The target is the putative N-acetyltransferase YvbK from Alphaproteobacteria.

Target sequence: MSVIIRRINDEDKEAVFQLLADRWAGPEMLLDGEIVDASSLPGYVAYAGNDLVGLVTLIKRESEWEILTLDSLSRWGGTGTLLLNAVVDEAKASGINRLTVRTSNDNLDAFRFYQRRGFRLERIAQGVIDAEREKKPEIPLRGDYGIEIRDEVLFARSL

Starting minibinder sequence: MLEREVREFLAAARHFGGAREANERMVRFLKRVAREYGLSLNSEEYKKVRRRVMAYFPFPFFL

Co-folded model of the target and the binder:
Amino acid sequence: MSVIIRRINDEDKEAVFQLLADRWAGPEMLLDGEIVDASSLPGYVAYAGNDLVGLVTLIKRESEWEILTLDSLSRWGGTGTLLLNAVVDEAKASGINRLTVRTSNDNLDAFRFYQRRGFRLERIAQGVIDAEREKKPEIPLRGDYGIEIRDEVLFARSL
Amino acid sequence: MLEREVREFLAAARHFGGAREANERMVRFLKRVAREYGLSLNSEEYKKVRRRVMAYFPFPFFL
Repeated sequence: MSVIIRRINDEDKEAVFQLLADRWAGPEMLLDGEIVDASSLPGYVAYAGNDLVGLVTLIKRESEWEILTLDSLSRWGGTGTLLLNAVVDEAKASGINRLTVRTSNDNLDAFRFYQRRGFRLERIAQGVIDAEREKKPEIPLRGDYGIEIRDEVLFARSL
Repeated sequence: MLEREVREFLAAARHFGGAREANERMVRFLKRVAREYGLSLNSEEYKKVRRRVMAYFPFPFFL
């Protein structure tokens, strides 16, 4: 029972919506203060039989692509790598020479995942989450591993 | 009433013990209120509630 990776088509839209609804209670994400509907973005799906088990969604900019979401169900180890490889292959074929992804400073699992796959730390928006918390004190202070959530980190991979 | 439930949830958010816990609680809360108030996850009413809640989690949750 292998995992099949392919580009998102119209036939996948319902399954993609359900994955985002199950995982995030909906498809809308916040990026740079704006609402982005991840279920409407290009990207790749991963299937085990008829079950959607992974998803990657992309913001395709003129000179670089940004990974907005990357979802991989824990039972299906290695799916995140397969999805990323498909993105890399398409980006190269399209003349895109740079991939980016953002995460928070506490997300050490993402740090490990992306750095092992050719991404490098490129930029830190230091204190951007601290500034949001000044306006909304209810924003959680502590994140993964007990690390205070303070910064946005951008990783980049040259292709 | 839905507005009160949202306010009470957000008031508790600062005491969540981590980003993963916060995300899990947020998802559980939103799904519960959608079910209890008969809101389709595609409805504009639900989207407004979700957007308001998400504004208190302004960090990337995606892997």

All structures and effects on binding described here are computed, and none has been tested by experiment.

In the L10F/A13T/R51E/F59L mutant, the bond with the target is predicted to be far weaker than in the starting design, which remains the reference. Reversing the charge of binder R51 removes its salt bridge to target E28, although binder K47 and R50 pair with E28 instead. Binder L59 leaves target I129, P140 and I149 for T103, S104 and E152. Binder T13 has no steady contact, while F10 presses against target E138 and binder R14 loses its backbone hydrogen bond to that residue. No single change can be blamed from this mutant alone.

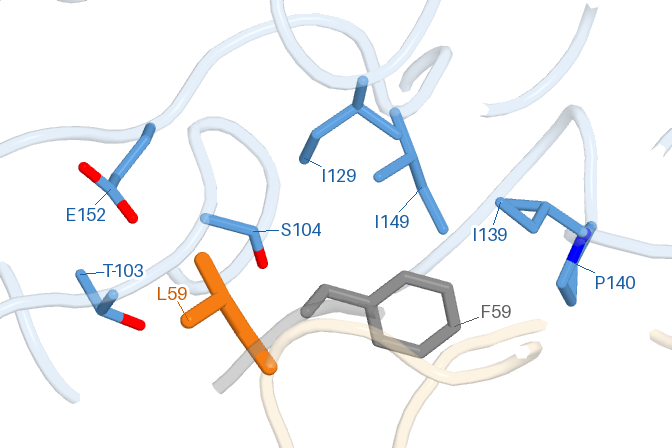
F59L near target T103, S104, I129, P140, I149 and E152, with the old side chain in gray, the new one in orange and target residues in blue. Throughout, dashed lines are the polar contacts of just the one model drawn; some don't hold up in repeat predictions, and the text doesn't count them.

Once L63A is made, the binder is expected to grip the target about as tightly as the reference does. The terminal leucine rests against target L70, whereas alanine gives up that contact and hydrogen bonds through its backbone to target Y114. The two effects may offset each other, and the change is not kept.

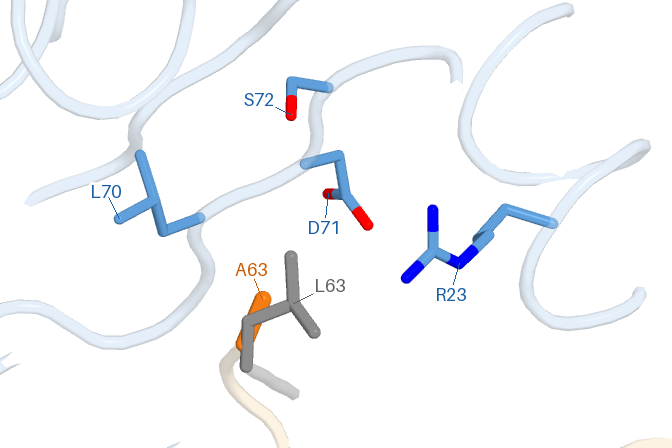
L63A with target R23, L70, D71 and S72.

The model suggests that R51P/F59L/F61L/L63N leaves affinity far lower than that of the reference. Binder P51 loses the salt bridge to target E28, and proline may also distort the third helix. The binder shifts on the target, with its L59 moving to target T103 and S104, its L61 meeting target W24, and its N63 exchanging target L70 for a backbone hydrogen bond to target R23. The bond from binder R14 to target E138 is lost again, and the reference stands.

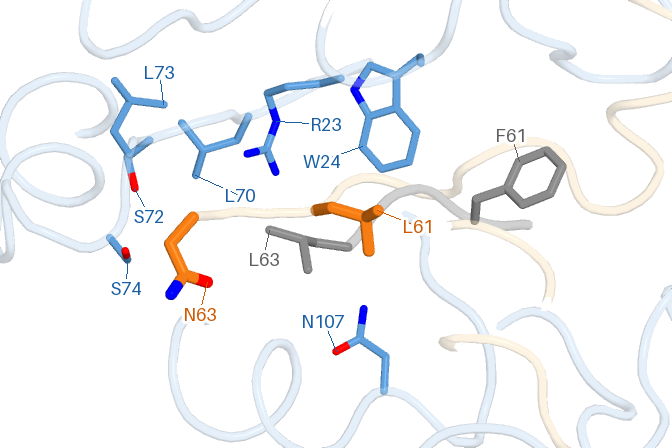
L63N and F61L near target R23, W24 and L70, with the old binder laid onto the new pose.

The R50F/F57Y/F61R/L63V mutant, set against the reference, is a weaker predicted binder and is dropped. Binder R50, in the third helix, hydrogen bonds to the backbone of target W24, A25, G26 and E28. Phenylalanine covers much the same patch but cannot donate these bonds. Binder Y57 loses contact with target P140, and V63 only grazes target L70. The new binder R61 bonds to the backbone of target G26 and E28, perhaps replacing part of what R50 supplies.

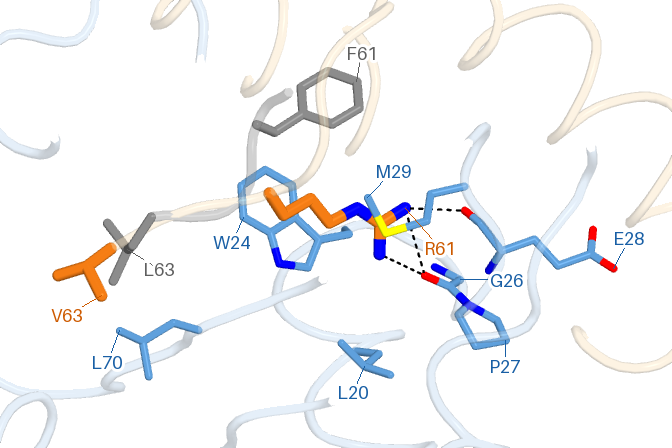
F61R and L63V with target W24, G26, E28 and L70.

The computed verdict on R50L alone is greatly reduced binding, so arginine stays. Leucine still lies against target A25, but the hydrogen bonds to the surrounding target backbone disappear. Backbone carbonyls suit a long side chain rich in hydrogen bond donors, and nonpolar contact appears to be a poor substitute here.

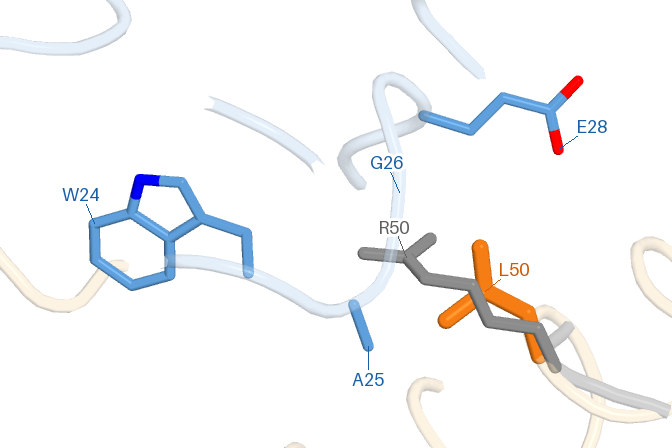
R50L with target W24, A25, G26 and E28.

In the R14N/F61S mutant, the modeled bond with the target is about as strong as in the reference. Binder N14, in the first helix, preserves both the packing and the hydrogen bond with target E138. That bond joins backbone to backbone, which probably explains why arginine is dispensable. Binder S61 settles against target W24, and neither change is carried forward.

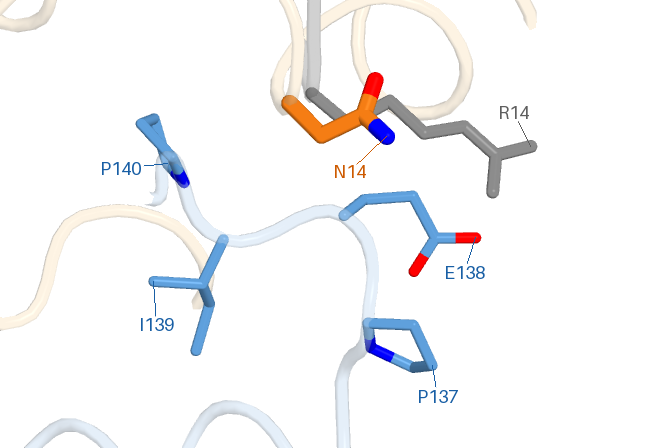
R14N with target P137, E138, I139 and P140.

Once A55L is made, the predicted grip on the target is about as tight as that of the reference. The larger side chain on the third helix reaches target K136, which alanine only brushes, but binder P58 loses contact with target E132. The extra bulk seems to bring no net benefit, and alanine is retained.

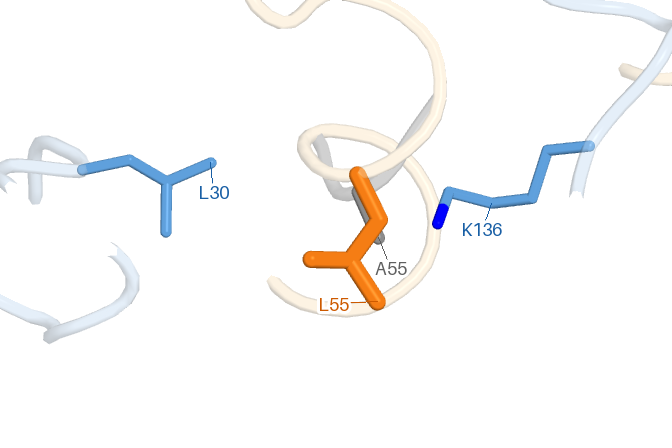
A55L with target L30 and K136.

The model suggests that R14E/N23L/M54A/F62Q leaves affinity lower than before. Unlike asparagine, glutamate at binder position 14 loses the backbone bond to target E138, possibly through repulsion between like charges. Binder L23 still meets target W24, but A54 and Q62 both give up contact with target M29. Binder F59 and P60 also lose their contacts with target P140 and R102, respectively. The losses cannot be ranked, and all the changes are discarded.

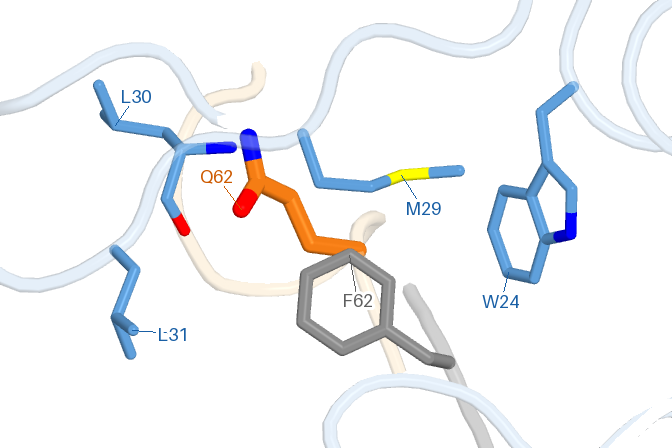
F62Q near target W24, M29, L30 and L31, with the old binder laid onto the new pose.

The F61H mutant, set against the reference, is a stronger predicted binder and becomes the new reference. The position lies in the binder's C-terminal tail, where phenylalanine only skims target W24 and histidine makes no lasting target contact. The contacts do not explain the gain.

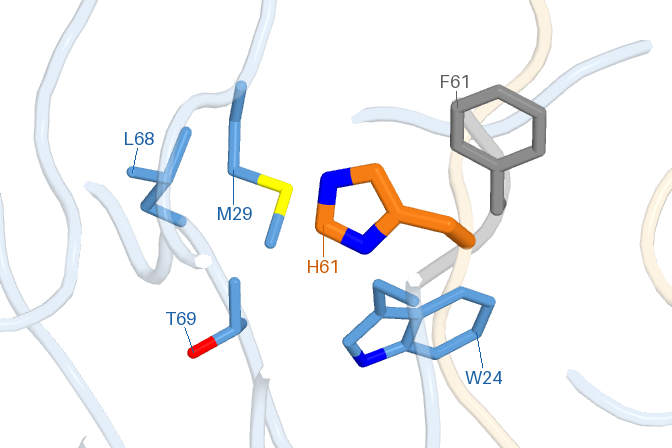
F61H with target W24, M29, L68 and T69.

The predicted verdict on L10F is greatly reduced binding, and leucine stays. In the first helix, leucine scarcely reaches target E138, whereas the phenyl ring lies against it. A bulky nonpolar ring may be a poor neighbor for this glutamate, but that contact alone does not account for so large a loss.

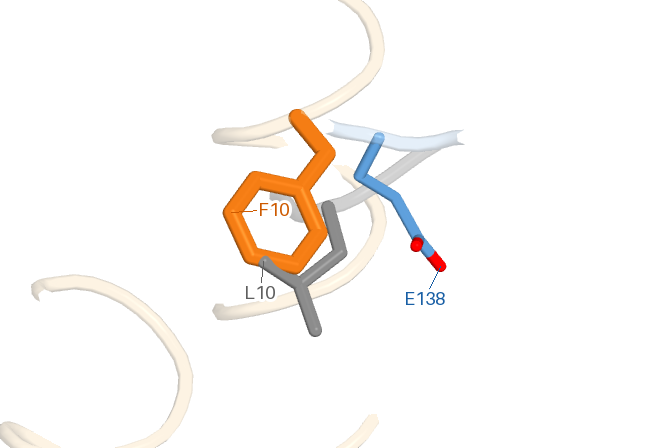
L10F with target E138.

In the A11F/A55R/Y56G/L63F mutant, the bond with the target is computed to be far weaker than in the reference. Binder Y56 normally lies across target K136, E138 and I139. Glycine removes that surface and may loosen the third helix, and nearby binder F59 loses target I129 and I139. Binder F11 and R55 make little or no contact, while F63 gains target F113. Loss of the tyrosine is a plausible cause but is not isolated, and the set is rejected.

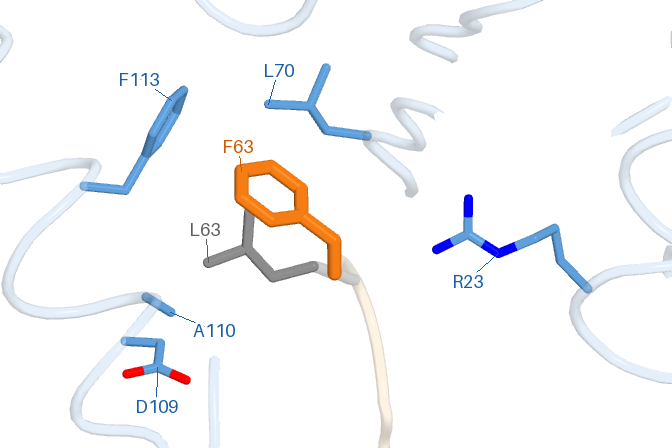
L63F with target R23, L70, A110 and F113.

Once A19R and P60L are made, the binder is expected to grip the target more tightly than the reference does, and both changes are carried forward. Binder A19, at the start of the second helix, offers only a backbone hydrogen bond to target D144. Arginine keeps it and adds a salt bridge to target D106, a hydrogen bond to S104 and contact with N107, a good chemical match for this acidic, polar patch. In the tail, binder L60 reaches target W24, whereas proline has no steady partner in the reference. The gain belongs to the pair, since neither change is tested alone.

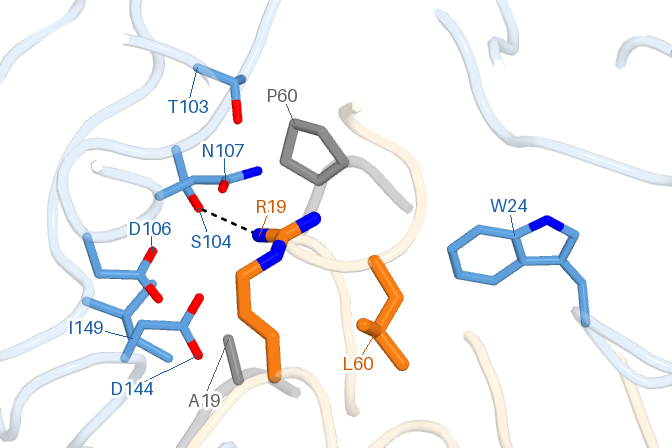
A19R and P60L with target W24, S104, D106, N107 and D144.

The model suggests that G17E leaves affinity about where it was, so it is not adopted here. Glutamate, in the loop before the second helix, rests against target R142, which glycine hardly contacts. Binder G18 gains a backbone hydrogen bond with target G143, but binder R19 loses its packing against target D106, which may cancel the benefit.

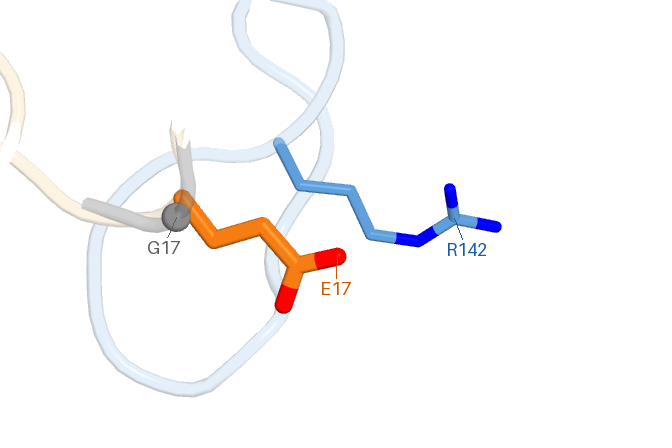
G17E with target R142.

The V27F mutant, set against the reference, is a weaker binder in the model, and valine is kept. Binder V27, in the second helix, fits against target W24 and A25. Phenylalanine leaves W24 for target D22, and binder K31 loses its salt bridge to D22. The ring is probably too large for the space that valine fills.

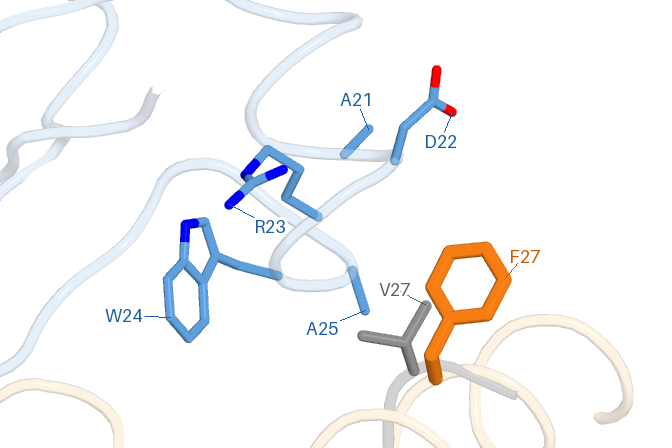
V27F with target D22, W24 and A25.

The computed verdict on G17E/N23H/F62P/L63A is improved binding, and this mutant becomes the reference. In the previous reference, binder F62 lies on target R102, T103, S104 and E152, and L63 bonds to the backbone of target R102. Now binder P62 sits against target W24, M29 and T69, and P62 and A63 form backbone hydrogen bonds with target strand residues L70 and L68, respectively. Binder A63 also bonds to target Y114. Binder H23 keeps the asparagine's contacts with target R23 and W24, and E17 only grazes target R142. Pairing of the tail with the strand is a plausible source of the gain. G17E and L63A are each neutral alone in earlier references, which points to the other changes or to the combination.

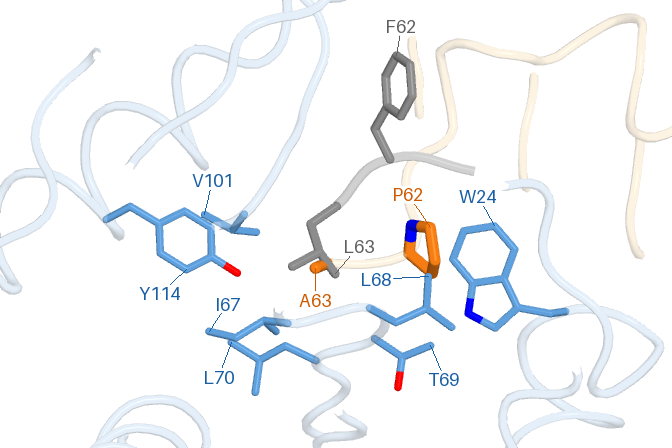
L63A and F62P with target W24, I67, L68, T69, L70 and Y114.

In the F16Y/L41F mutant, the predicted bond with the target is about as strong as in the reference. Both positions lie in binder loops. Y16, like phenylalanine, stays at the fringe of target P140 and R142, while F41 makes fuller contact than leucine with target F17, A21 and A25. The added contact brings no evident gain, and neither change is kept.

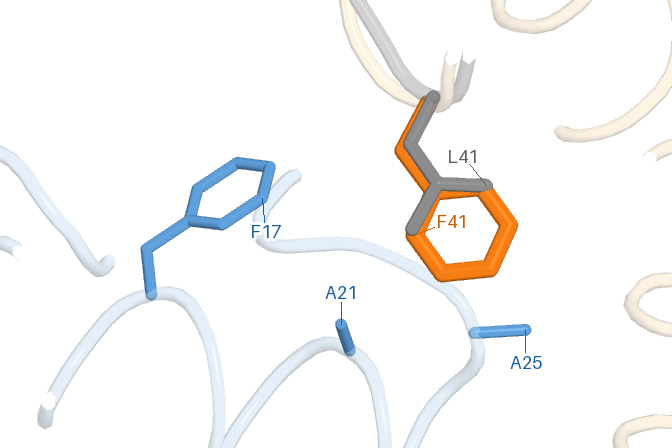
L41F with target F17, A21 and A25.

Once F57M is made, the binder is expected to hold the target about as tightly as the reference, which stays in place. Methionine covers target P140 as phenylalanine does, suggesting that a flexible nonpolar side chain can replace the ring at the start of the tail. Elsewhere, binder E17 gains contact with target R142, while binder G18 and F59 lose backbone bonds to target G143 and S104.

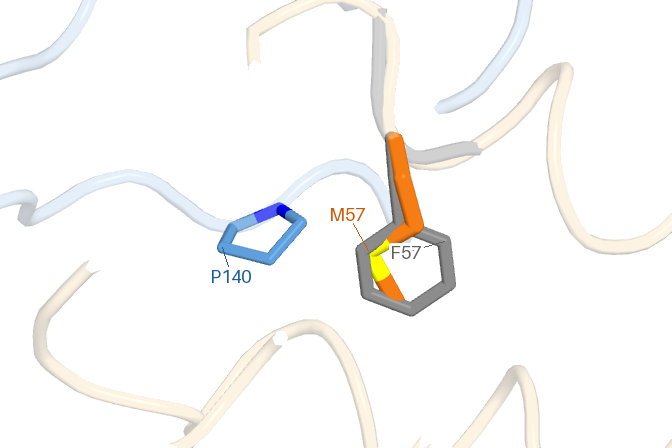
F57M with target P140.

The model suggests that M26Y/L30M/Y46I/H61W leaves affinity lower than before, and the changes are dropped. Binder I46 lacks the hydroxyl with which tyrosine bonds to the backbone of target A25, and binder R50 loses its bonds to target W24 and G26 while gaining a salt bridge to E28. In the reference, binder H61 now lies on target R102, T103 and S104 and hydrogen bonds to E152, but tryptophan moves to target W24, M29 and L30. Binder Y26 largely withdraws from target W24, and M30 stays on target A25. The lost hydrogen bonds are a likely cause, though no change is isolated.

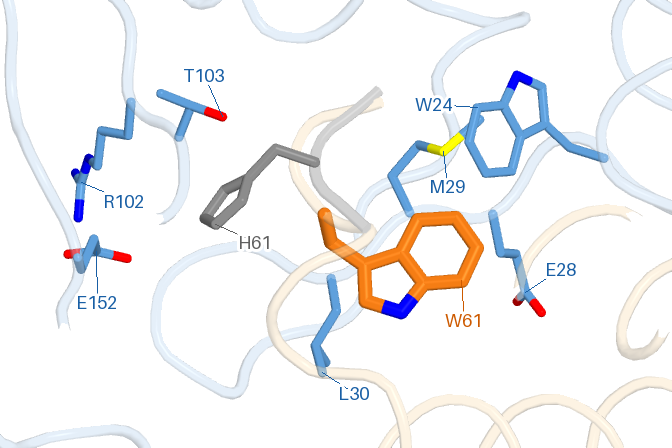
H61W with target W24, M29, L30, R102, T103 and E152.

The best design overall carries G17E, A19R, N23H, P60L, F61H, F62P and L63A. It is predicted to bind far better than the starting design, and its interface is modeled with confidence.

Final sequence: MLEREVREFLAAARHFEGRREAHERMVRFLKRVAREYGLSLNSEEYKKVRRRVMAYFPFLHPA

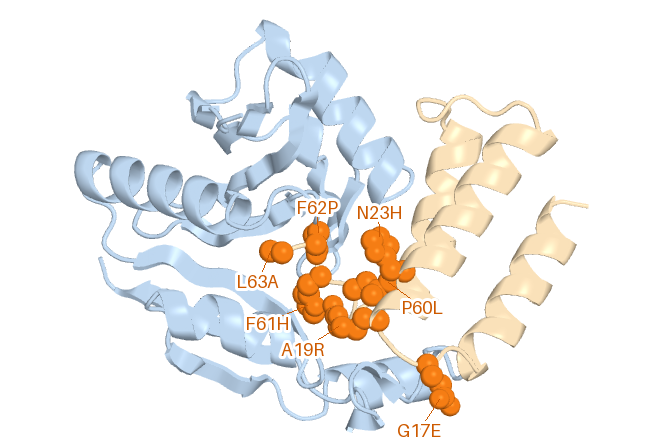
The final complex, with the target in pale blue, the binder in pale orange and the side chains that differ from the start as orange spheres.

The predictions favor a binder that offers hydrogen bond donors to the target backbone from W24 to E28. Arginine at binder position 50 has the most direct support, accompanied by Y46 and by R51, which pairs with target E28. They also favor arginine at binder position 19 for the acidic patch at target D106 and D144, compact V27 and nonpolar L60 beside target W24, and Y56 and F59 over the target loop from K136 to P140. The preferred tail has H61 near target E152, with P62 and A63 bonding to the target strand at L70 and L68. Apart from R50, V27 and H61, these preferences rest on combined changes.

Binder position 14 appears to need its backbone bond to target E138 more than its charge, and position 57 accepts phenylalanine or methionine. The predictions argue against nonpolar replacements for binder R50 and against phenylalanine at positions 10 and 27. Less directly, they disfavor glutamate at 14 or 51, proline at 51, leucine at 59, and removal of the tyrosines at 46 and 56.